# Mutational analysis of a nanobody designed against a dioxygenase ferredoxin subunit

The target was the bifunctional 3-phenylpropionate/cinnamic acid dioxygenase ferredoxin subunit.

Target sequence: MLEVCALAELPAGERRTVAWEGTEIGVFNCDGEILAIEDVCTHDGASLGDGPLDTGACTVECPRHGALFDLRTGAALTLPAYIPVETFPVLVEDGQIKIEVE

Starting nanobody (VHH), numbered sequentially along the chain: QVQLVESGGGLVQAGGSLRLSCAASGFKNSSRAMAWFRRAPGKEREFVAAISGRNGYTYYTDSVKGRFTISRDHAKNTVSLQMNSLRPEDTAVYYCARGRGRSIKYLGDEYDYWGQGTRVTVSA

Modelled complex:
């Protein structure tokens, strides 16, 4: 399990990026649901970065070309992306957010 | 240290089948996207198929859909490419590659380790 941060440090609508073995993982608080995906647009390899987070739909938009990804499933919802991003199981334990990387 | 070793290439008649295997060492292959690329004589290396890390999503280039199947064996730490209904245009050196992350990409620059390749020749 990879430690991310305390749950109190990630309010609803906020995100955080953590690194694991040369890859970036985005961790999102989508209106109370803690979700994690690989921080990458599968269209061109660009970072999702500070792309818009829609907490109603639980989607993130690639800032480079506008592709939307579902934070729960990793699904590419709009062109130009069509390959899903990987997701990471999230555990909140004793007020700490952890992700499964193995 | 990370190594990828391909095997299973050879000469086969059109319509035949081959199964390529990629033995991975130095990492669990389920922690990364794994892909097959190929290079035909005089052409650039091109994407063939990939399998994502833990989620196991698969993606194929259009010319091989329905004929090729990528799969993973966690116990053996191998990735395989079952190639059916082979055509002369499938003739190439096939390379196994490890993704920089877990998500599938089809551009070669997104892959950080490569095998030395295994040759597939499909005769008419």
């Amino acid at each position: 399990m990879l430690e991310v941060c305390a749950l109190a440090e990630l309010p609803a609508g906020e995100r955080r990026t953590v690194a694991w073995e040369g890859t970036e993982i985005g961790v999102f608080n989508c209106d109370g649901e803690i979700l994690a995906i690989e921080d990458v647009c599968t269209h061109d390899g660009a970072s999702l970065g500070d792309g818009p987070l829609d907490t109603g739909a639980c989607t993130v938009e690639c800032p480079r070309h506008g592709a939307l990804f579902d934070l729960r499933t990793g699904a590419a919802l709009t062109l130009p992306a069509y390959i899903p991003v990987e997701t990471f199981p999230v555990l909140v334990e004793d007020g700490q957010i952890k992700i499964e990387v193995e | 240290q990370v190594q990828l070793v391909e095997s299973g290439g050879g000469l086969v008649q059109a319509g035949g089948s081959l199964r390529l295997s990629c033995a991975a060492s130095g990492f669990k292959n389920s922690s990364r996207a794994m892909a097959w690329f190929r290079r035909a004589p005089g052409k650039e290396r091109e994407f063939v198929a990939a399998i994502s890390g833990r989620n196991g999503y698969t993606y194929y280039t259009d010319s091989v859909k329905g004929r090729f199947t990528i799969s993973r064996d966690h116990a053996k730490n191998t990735v395989s490419l079952q190639m059916n209904s082979l055509r002369p245009e499938d003739t190439a050196v096939y390379y196994c590659a490890r993704g920089r992350g877990r998500s599938i990409k089809y551009l070669g620059d997104e892959y950080d380790y490569w095998g030395q390749g295994t040759r597939v020749t499909v005769s008419a």

All structures and effects on binding were predicted computationally rather than measured.

## 1. Ile104Asn

Ile104Asn altered CDR3 of the starting design, which served as the first reference and had no reliably modelled contacts. The prediction suggested poorer binding, and the mutation was dropped. An amide had replaced a hydrophobic side chain, but the mutant's position was also too uncertain to explain the result.

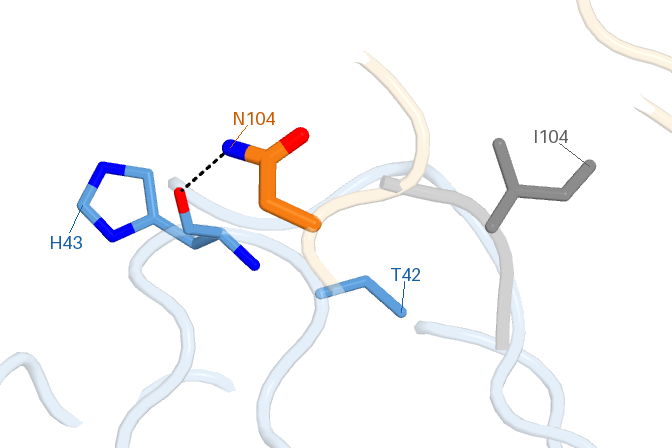
Ile104Asn near target Thr42 and His43, with the old binder laid onto the new pose, the old side chain gray, the new one orange and target residues blue. Throughout, dashed lines are the polar contacts of just the one model drawn; a bond that most other predictions lack is treated as absent in the text.

## 2. Gly53Lys/Tyr59Met

Gly53Lys/Tyr59Met changed two CDR2 residues whose partners were unknown. This design was predicted to bind more weakly than the reference and was set aside. It had no dependable placement, and the effect of the added charge could not be separated from that of the lost ring.

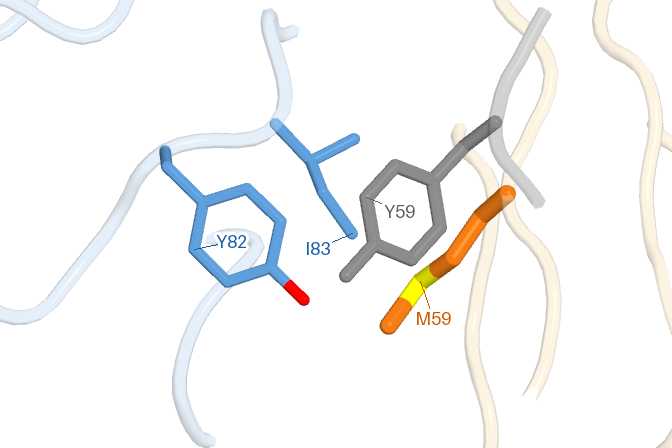
The Tyr59Met mutation beside target Tyr82 and Ile83.

## 3. Ser52Asn

Ser52Asn exchanged a small CDR2 hydroxyl, with no assignable contacts, for a larger amide. Compared with the reference, it produced looser predicted binding and was not kept. The modelled complex remained too uncertain to supply a reason.

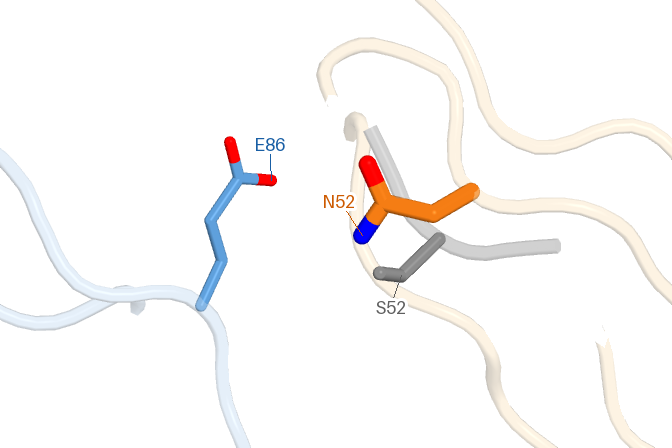
Ser52Asn shown with target Glu86.

## 4. Tyr59Trp

Tyr59Trp enlarged an aromatic CDR2 residue whose contacts were undefined. Following this mutation, the binder was expected to bind about as tightly as the reference, which was retained. The larger ring did not settle the nanobody into a definite orientation.

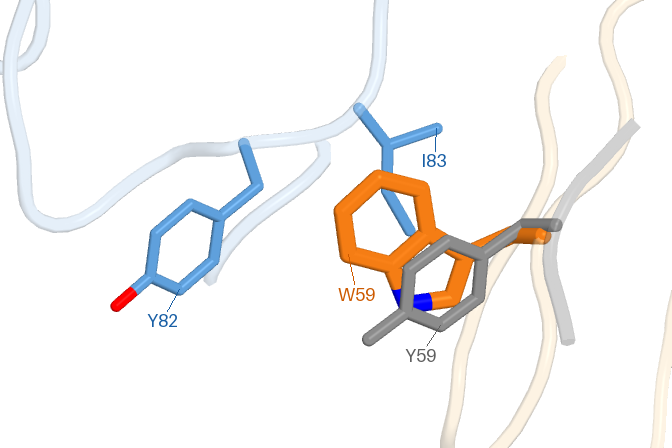
Tyr59Trp beside target Tyr82 and Ile83.

## 5. Tyr59Gly

Tyr59Gly removed the same side chain altogether. It weakened predicted binding and was discarded. Alongside the tolerance of tryptophan, this hinted that a ring was useful here, although there were no trustworthy contacts to support the inference.

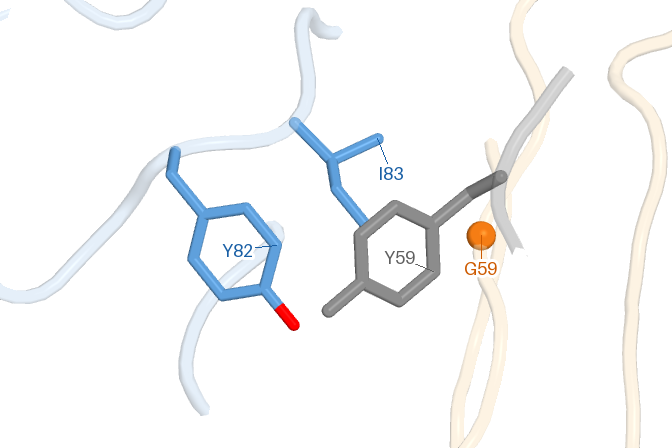
Tyr59Gly beside target Tyr82 and Ile83.

## 6. Tyr106Leu

Tyr106Leu replaced a CDR3 aromatic residue, also without established partners, with a smaller aliphatic one. The calculation suggested better binding, and this design became the reference.

The nanobody now adopted a credible pose, with Leu106 resting against target Tyr82 and Ile83. Leucine may have fitted this hydrophobic pair more readily than the longer, hydroxyl-bearing tyrosine.

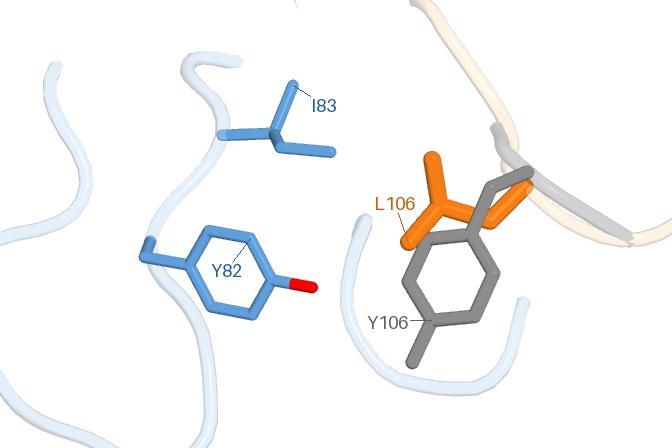
Tyr106Leu with target Tyr82 and Ile83.

## 7. Lys105Met

Lys105Met changed the adjacent CDR3 residue, which had lain against target Val40. This design was predicted to bind far more strongly than the reference and replaced it, carrying Tyr106Leu forward.

Met105 kept the Val40 contact and also reached target Thr42, while binder Tyr57 lost a hydrogen bond to the backbone of target Thr73. Methionine is long and flexible like lysine but uncharged, so it probably packed against this loop without the cost of partly burying a charge.

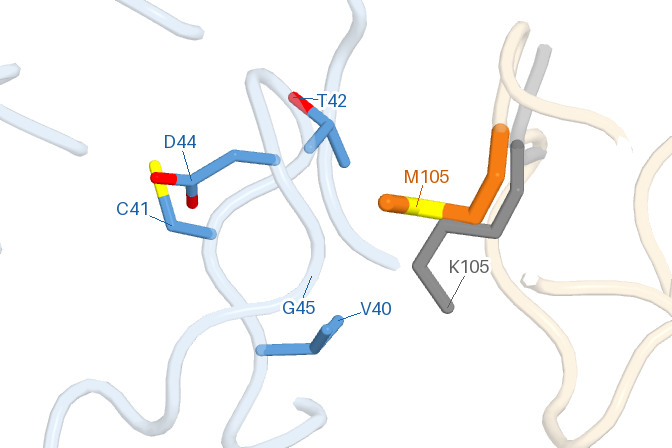
Lys105Met among target Val40, Cys41, Thr42, Asp44 and Gly45.

## 8. Ser31Thr/Arg54Asn

Ser31Thr/Arg54Asn altered CDR1 and CDR2 together. Ser31 had no consistent partner. Arg54 had touched target Pro89, formed a salt bridge with target Glu100 and hydrogen-bonded through its backbone to target Glu86. Compared with the reference, the pair produced tighter predicted binding, and both mutations were carried forward.

Thr31 leaned on target Trp20, plausibly helped by its extra methyl group. Asn54 kept the Glu86 bond and traded the other contacts for a hydrogen bond to the backbone of target Thr87. Either mutation could have supplied the gain, as neither was tested alone.

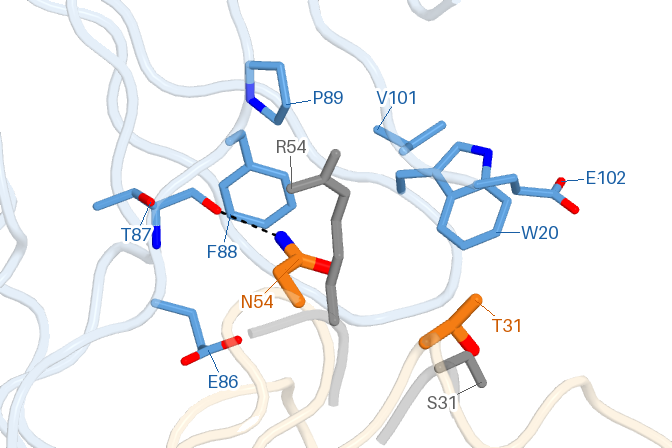
Ser31Thr/Arg54Asn with target residues including Trp20, Glu86, Thr87 and Pro89.

## 9. Asn55Met/Arg102Leu

Asn55Met/Arg102Leu made two polar residues hydrophobic. In CDR2, Asn55 had hydrogen-bonded to target Glu86 and Thr87. In CDR3, Arg102 had packed against target Trp20, Glu86, Phe88 and Val101, bonding to the Val101 backbone and, through its own backbone, to target Glu38. Following these mutations, the binder was expected to bind less tightly, and the reference stood.

Both side chains lost their hydrogen bonds, and binder Asn54 lost its bond to Thr87. New contacts from binder Asn29 and Arg32 to target Glu21 apparently did not compensate.

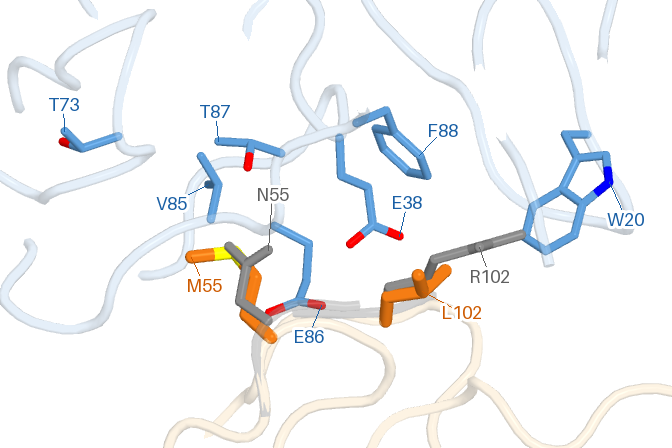
Asn55Met/Arg102Leu with target residues including Trp20, Glu38, Glu86, Thr87 and Phe88.

## 10. Asn55Met

Asn55Met alone removed the amide that had bonded to target Glu86 and Thr87. It weakened predicted binding and was not retained.

Met55 touched both residues and kept its backbone bond to Glu86, but made neither side-chain bond. Binder Asn54 again lost its link to Thr87. Packing thus seemed a poor substitute for hydrogen bonding along this polar stretch.

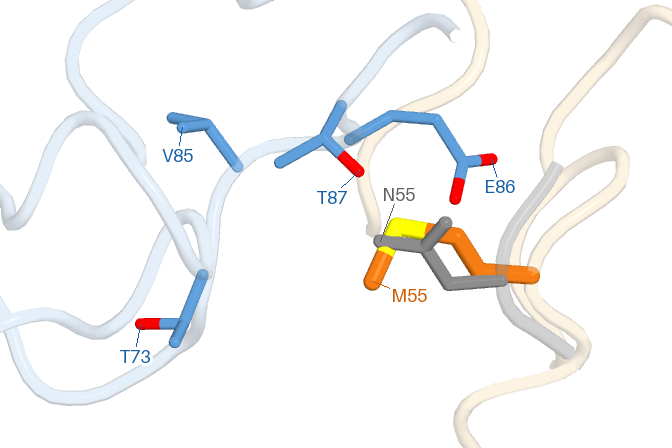
Asn55Met near target Thr73, Val85, Glu86 and Thr87.

## 11. Glu110Phe

Glu110Phe replaced a CDR3 acid that had only grazed target Asp44 and Gly45. The prediction suggested essentially unchanged binding, so the reference was kept.

Phe110 lay against Gly45. Binder Asn55 and Tyr57 gained bonds to the target backbone at Thr87 and Thr73, respectively, while the Asn55 side chain lost its bond to target Glu86. Position 110 was probably too peripheral to matter much.

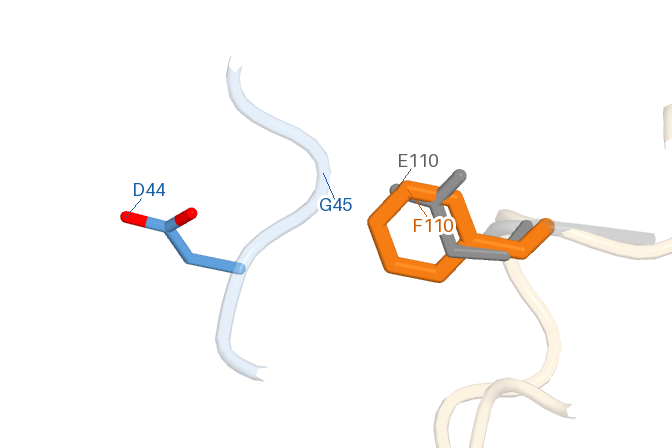
Glu110Phe beside target Asp44 and Gly45.

## 12. Arg102Leu

Arg102Leu was evaluated alone, replacing the arginine that spanned target Trp20, Glu86, Phe88 and Val101. This design was predicted to bind more weakly than the reference and was dropped.

Leu102 preserved most of the packing and added some against target Glu38, but no longer touched or bonded to Val101. Binder Asn54 and Asn55 each lost a hydrogen bond, although Arg32 and Tyr57 gained contacts. The site appeared to favor arginine's reach and polar tip over a shorter hydrocarbon.

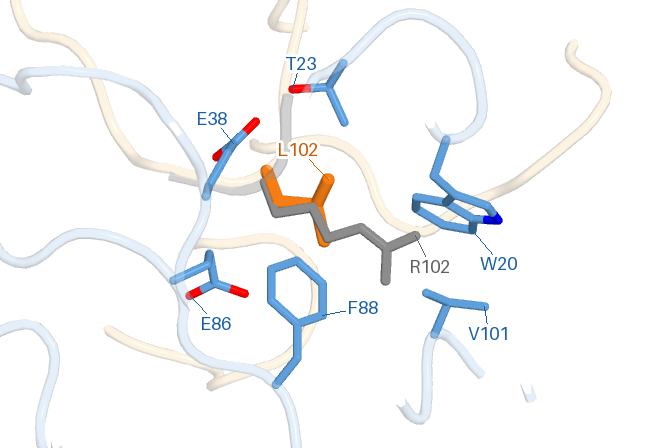
Arg102Leu among target Trp20, Thr23, Glu38, Glu86, Phe88 and Val101.

## 13. Asn55Arg

Asn55Arg placed a positive charge where asparagine had bonded to target Glu86 and Thr87. Compared with the reference, it produced looser predicted binding and was not adopted.

Arg55 formed a salt bridge with Glu86 and bonded to the target backbone at Thr73 and Val85, and binder Ser103 also met Val85. Like methionine, however, arginine lost the hydrogen bond to Thr87. That bond, or the compact fit of asparagine, may have mattered more than charge pairing.

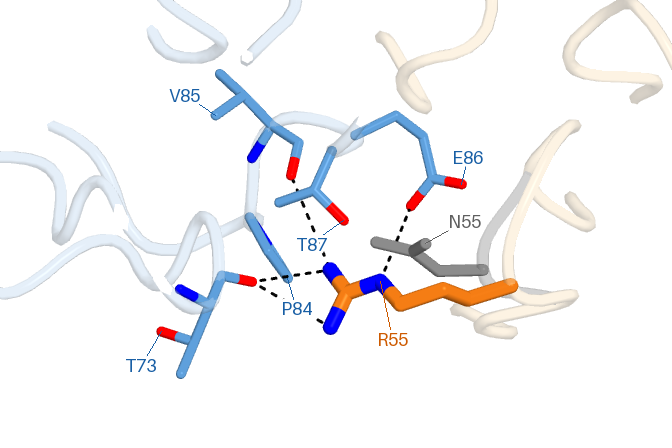
Asn55Arg near target Thr73, Pro84, Val85, Glu86 and Thr87.

## 14. Ser52Asn/Asn54Ser

Ser52Asn/Asn54Ser swapped two CDR2 side chains. Ser52 had packed against and hydrogen-bonded to target Glu86, while Asn54 had bonded to Glu86 and the target backbone at Thr87. Following the swap, the binder was expected to bind far less tightly, and the reference remained.

Both new residues bonded to Glu86, but the Thr87 link from position 54 disappeared, as did its backbone bond to Glu86. Binder Asn55 lost all its Glu86 contacts, whereas Leu107 gained one with target Asp44. The pair probably disturbed the loop's fit around Glu86, though neither mutation could be singled out.

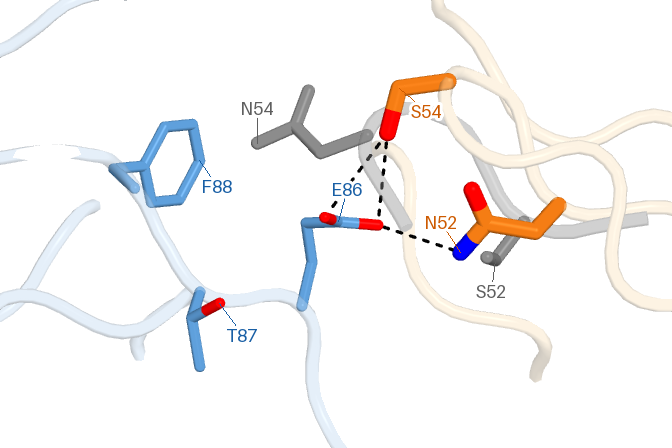
Ser52Asn/Asn54Ser with target Glu86, Thr87 and Phe88.

## 15. Glu110Asp

Glu110Asp shortened the acid that had brushed target Asp44 and Gly45. It had no appreciable effect on predicted binding and was not carried forward.

Asp110 made no persistent contact, again suggesting a peripheral position. As in design 11, binder Asn55 lost its side-chain bond to target Glu86, so that particular bond appeared dispensable.

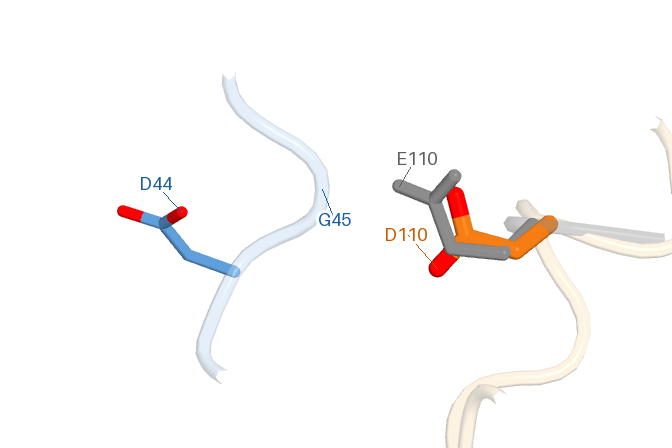
Glu110Asp beside target Asp44 and Gly45.

## 16. Asn54Arg/Arg102Leu

Asn54Arg/Arg102Leu restored the original residue at position 54 and shortened that at 102. The outgoing side chains had bonded to the target backbone at Thr87 and Val101, respectively. The calculation suggested poorer binding, and the reference was retained.

Both bonds were lost. Arg54 touched target Phe88 without recovering its earlier salt bridge, and Leu102 extended its packing to target Thr23 and Glu38. Because Arg102Leu alone had been unfavorable, the contribution of Asn54Arg remained unclear.

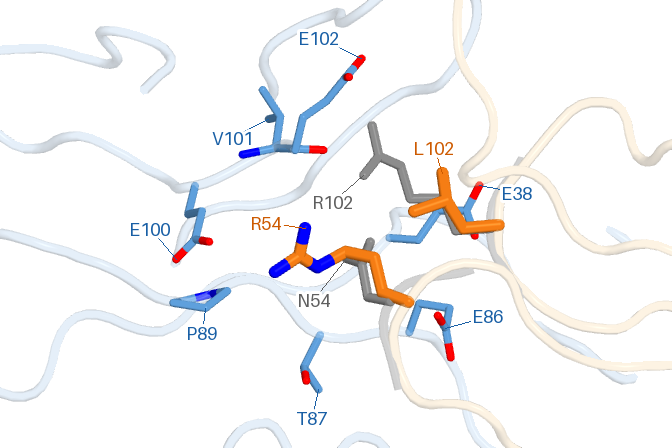
Asn54Arg/Arg102Leu with target residues including Glu38, Glu86, Thr87, Glu100 and Val101.

## 17. Asn54Trp

Asn54Trp introduced a bulky ring in place of the amide bonded to the backbone of target Thr87. This design was predicted to bind more weakly than the reference and was set aside.

Trp54 kept its backbone bond to target Glu86 and lay against target Pro89, Glu100 and Glu102, but lost the Thr87 bond. Covering this largely acidic patch with a ring probably offered little in return.

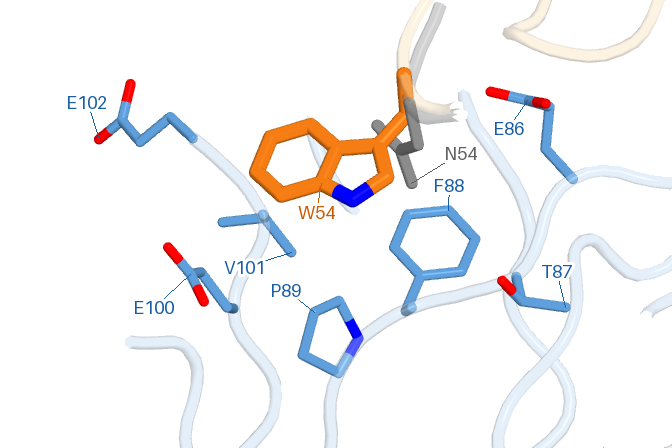
Asn54Trp with target residues including Glu86, Thr87, Pro89, Glu100 and Glu102.

## 18. Arg32Asn

Arg32Asn shortened a CDR1 residue that had hydrogen-bonded to the backbone of target Glu21. Compared with the reference, it produced looser predicted binding and was not kept.

Asn32 had no lasting contact with the target, probably because it could not span the gap. Binder Asn54 also lost its bond to target Thr87.

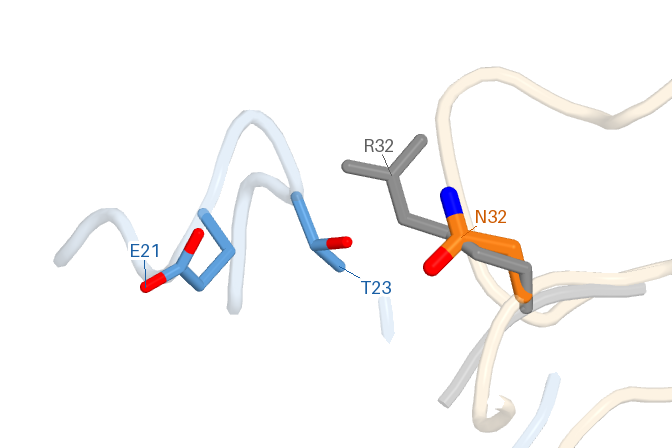
Arg32Asn near target Glu21 and Thr23.

## Final design and target preferences

The best design overall was design 8, carrying Ser31Thr/Arg54Asn/Lys105Met/Tyr106Leu. It was predicted to bind far better than the starting nanobody, and its interface was modelled with confidence.

Final sequence: QVQLVESGGGLVQAGGSLRLSCAASGFKNSTRAMAWFRRAPGKEREFVAAISGNNGYTYYTDSVKGRFTISRDHAKNTVSLQMNSLRPEDTAVYYCARGRGRSIMLLGDEYDYWGQGTRVTVSA

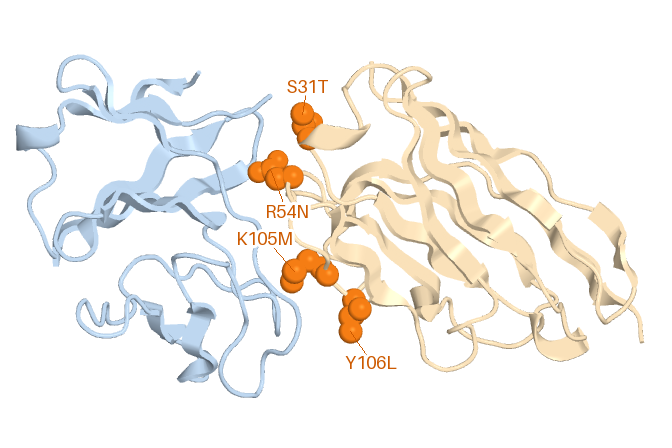
The final complex, with the target pale blue, the binder pale orange and side chains that differ from the start as orange spheres.

The predictions favored aliphatic side chains at CDR3 positions 104 to 106. Ile104 and Leu106, joined by the aromatic Tyr59 of CDR2, covered the patch formed by target Tyr82 and Ile83. Met105, which gave the largest single gain, lay against target Thr42 in the final model.

In CDR2, they favored compact residues able to hydrogen-bond. Ser52, Gly53, Asn54 and Asn55 surrounded target Glu86, largely through their backbones, and both asparagines bonded to target Thr87. Long arginines were preferred at binder positions 32 and 102, where they reached the target backbone at Glu21 and Val101, respectively. Binder Thr31 and Arg102 shared target Trp20, while Arg102 and Ser103 held target Glu38.

The predictions argued against lysine at 105, tyrosine at 106, asparagine at 104, glycine at 59, bulkier residues in the CDR2 turn and shortening either arginine. Position 110 tolerated both substitutions without benefit. Around Glu86 and Thr87, neither extra packing nor a new salt bridge made up for disrupting the modelled hydrogen-bond network.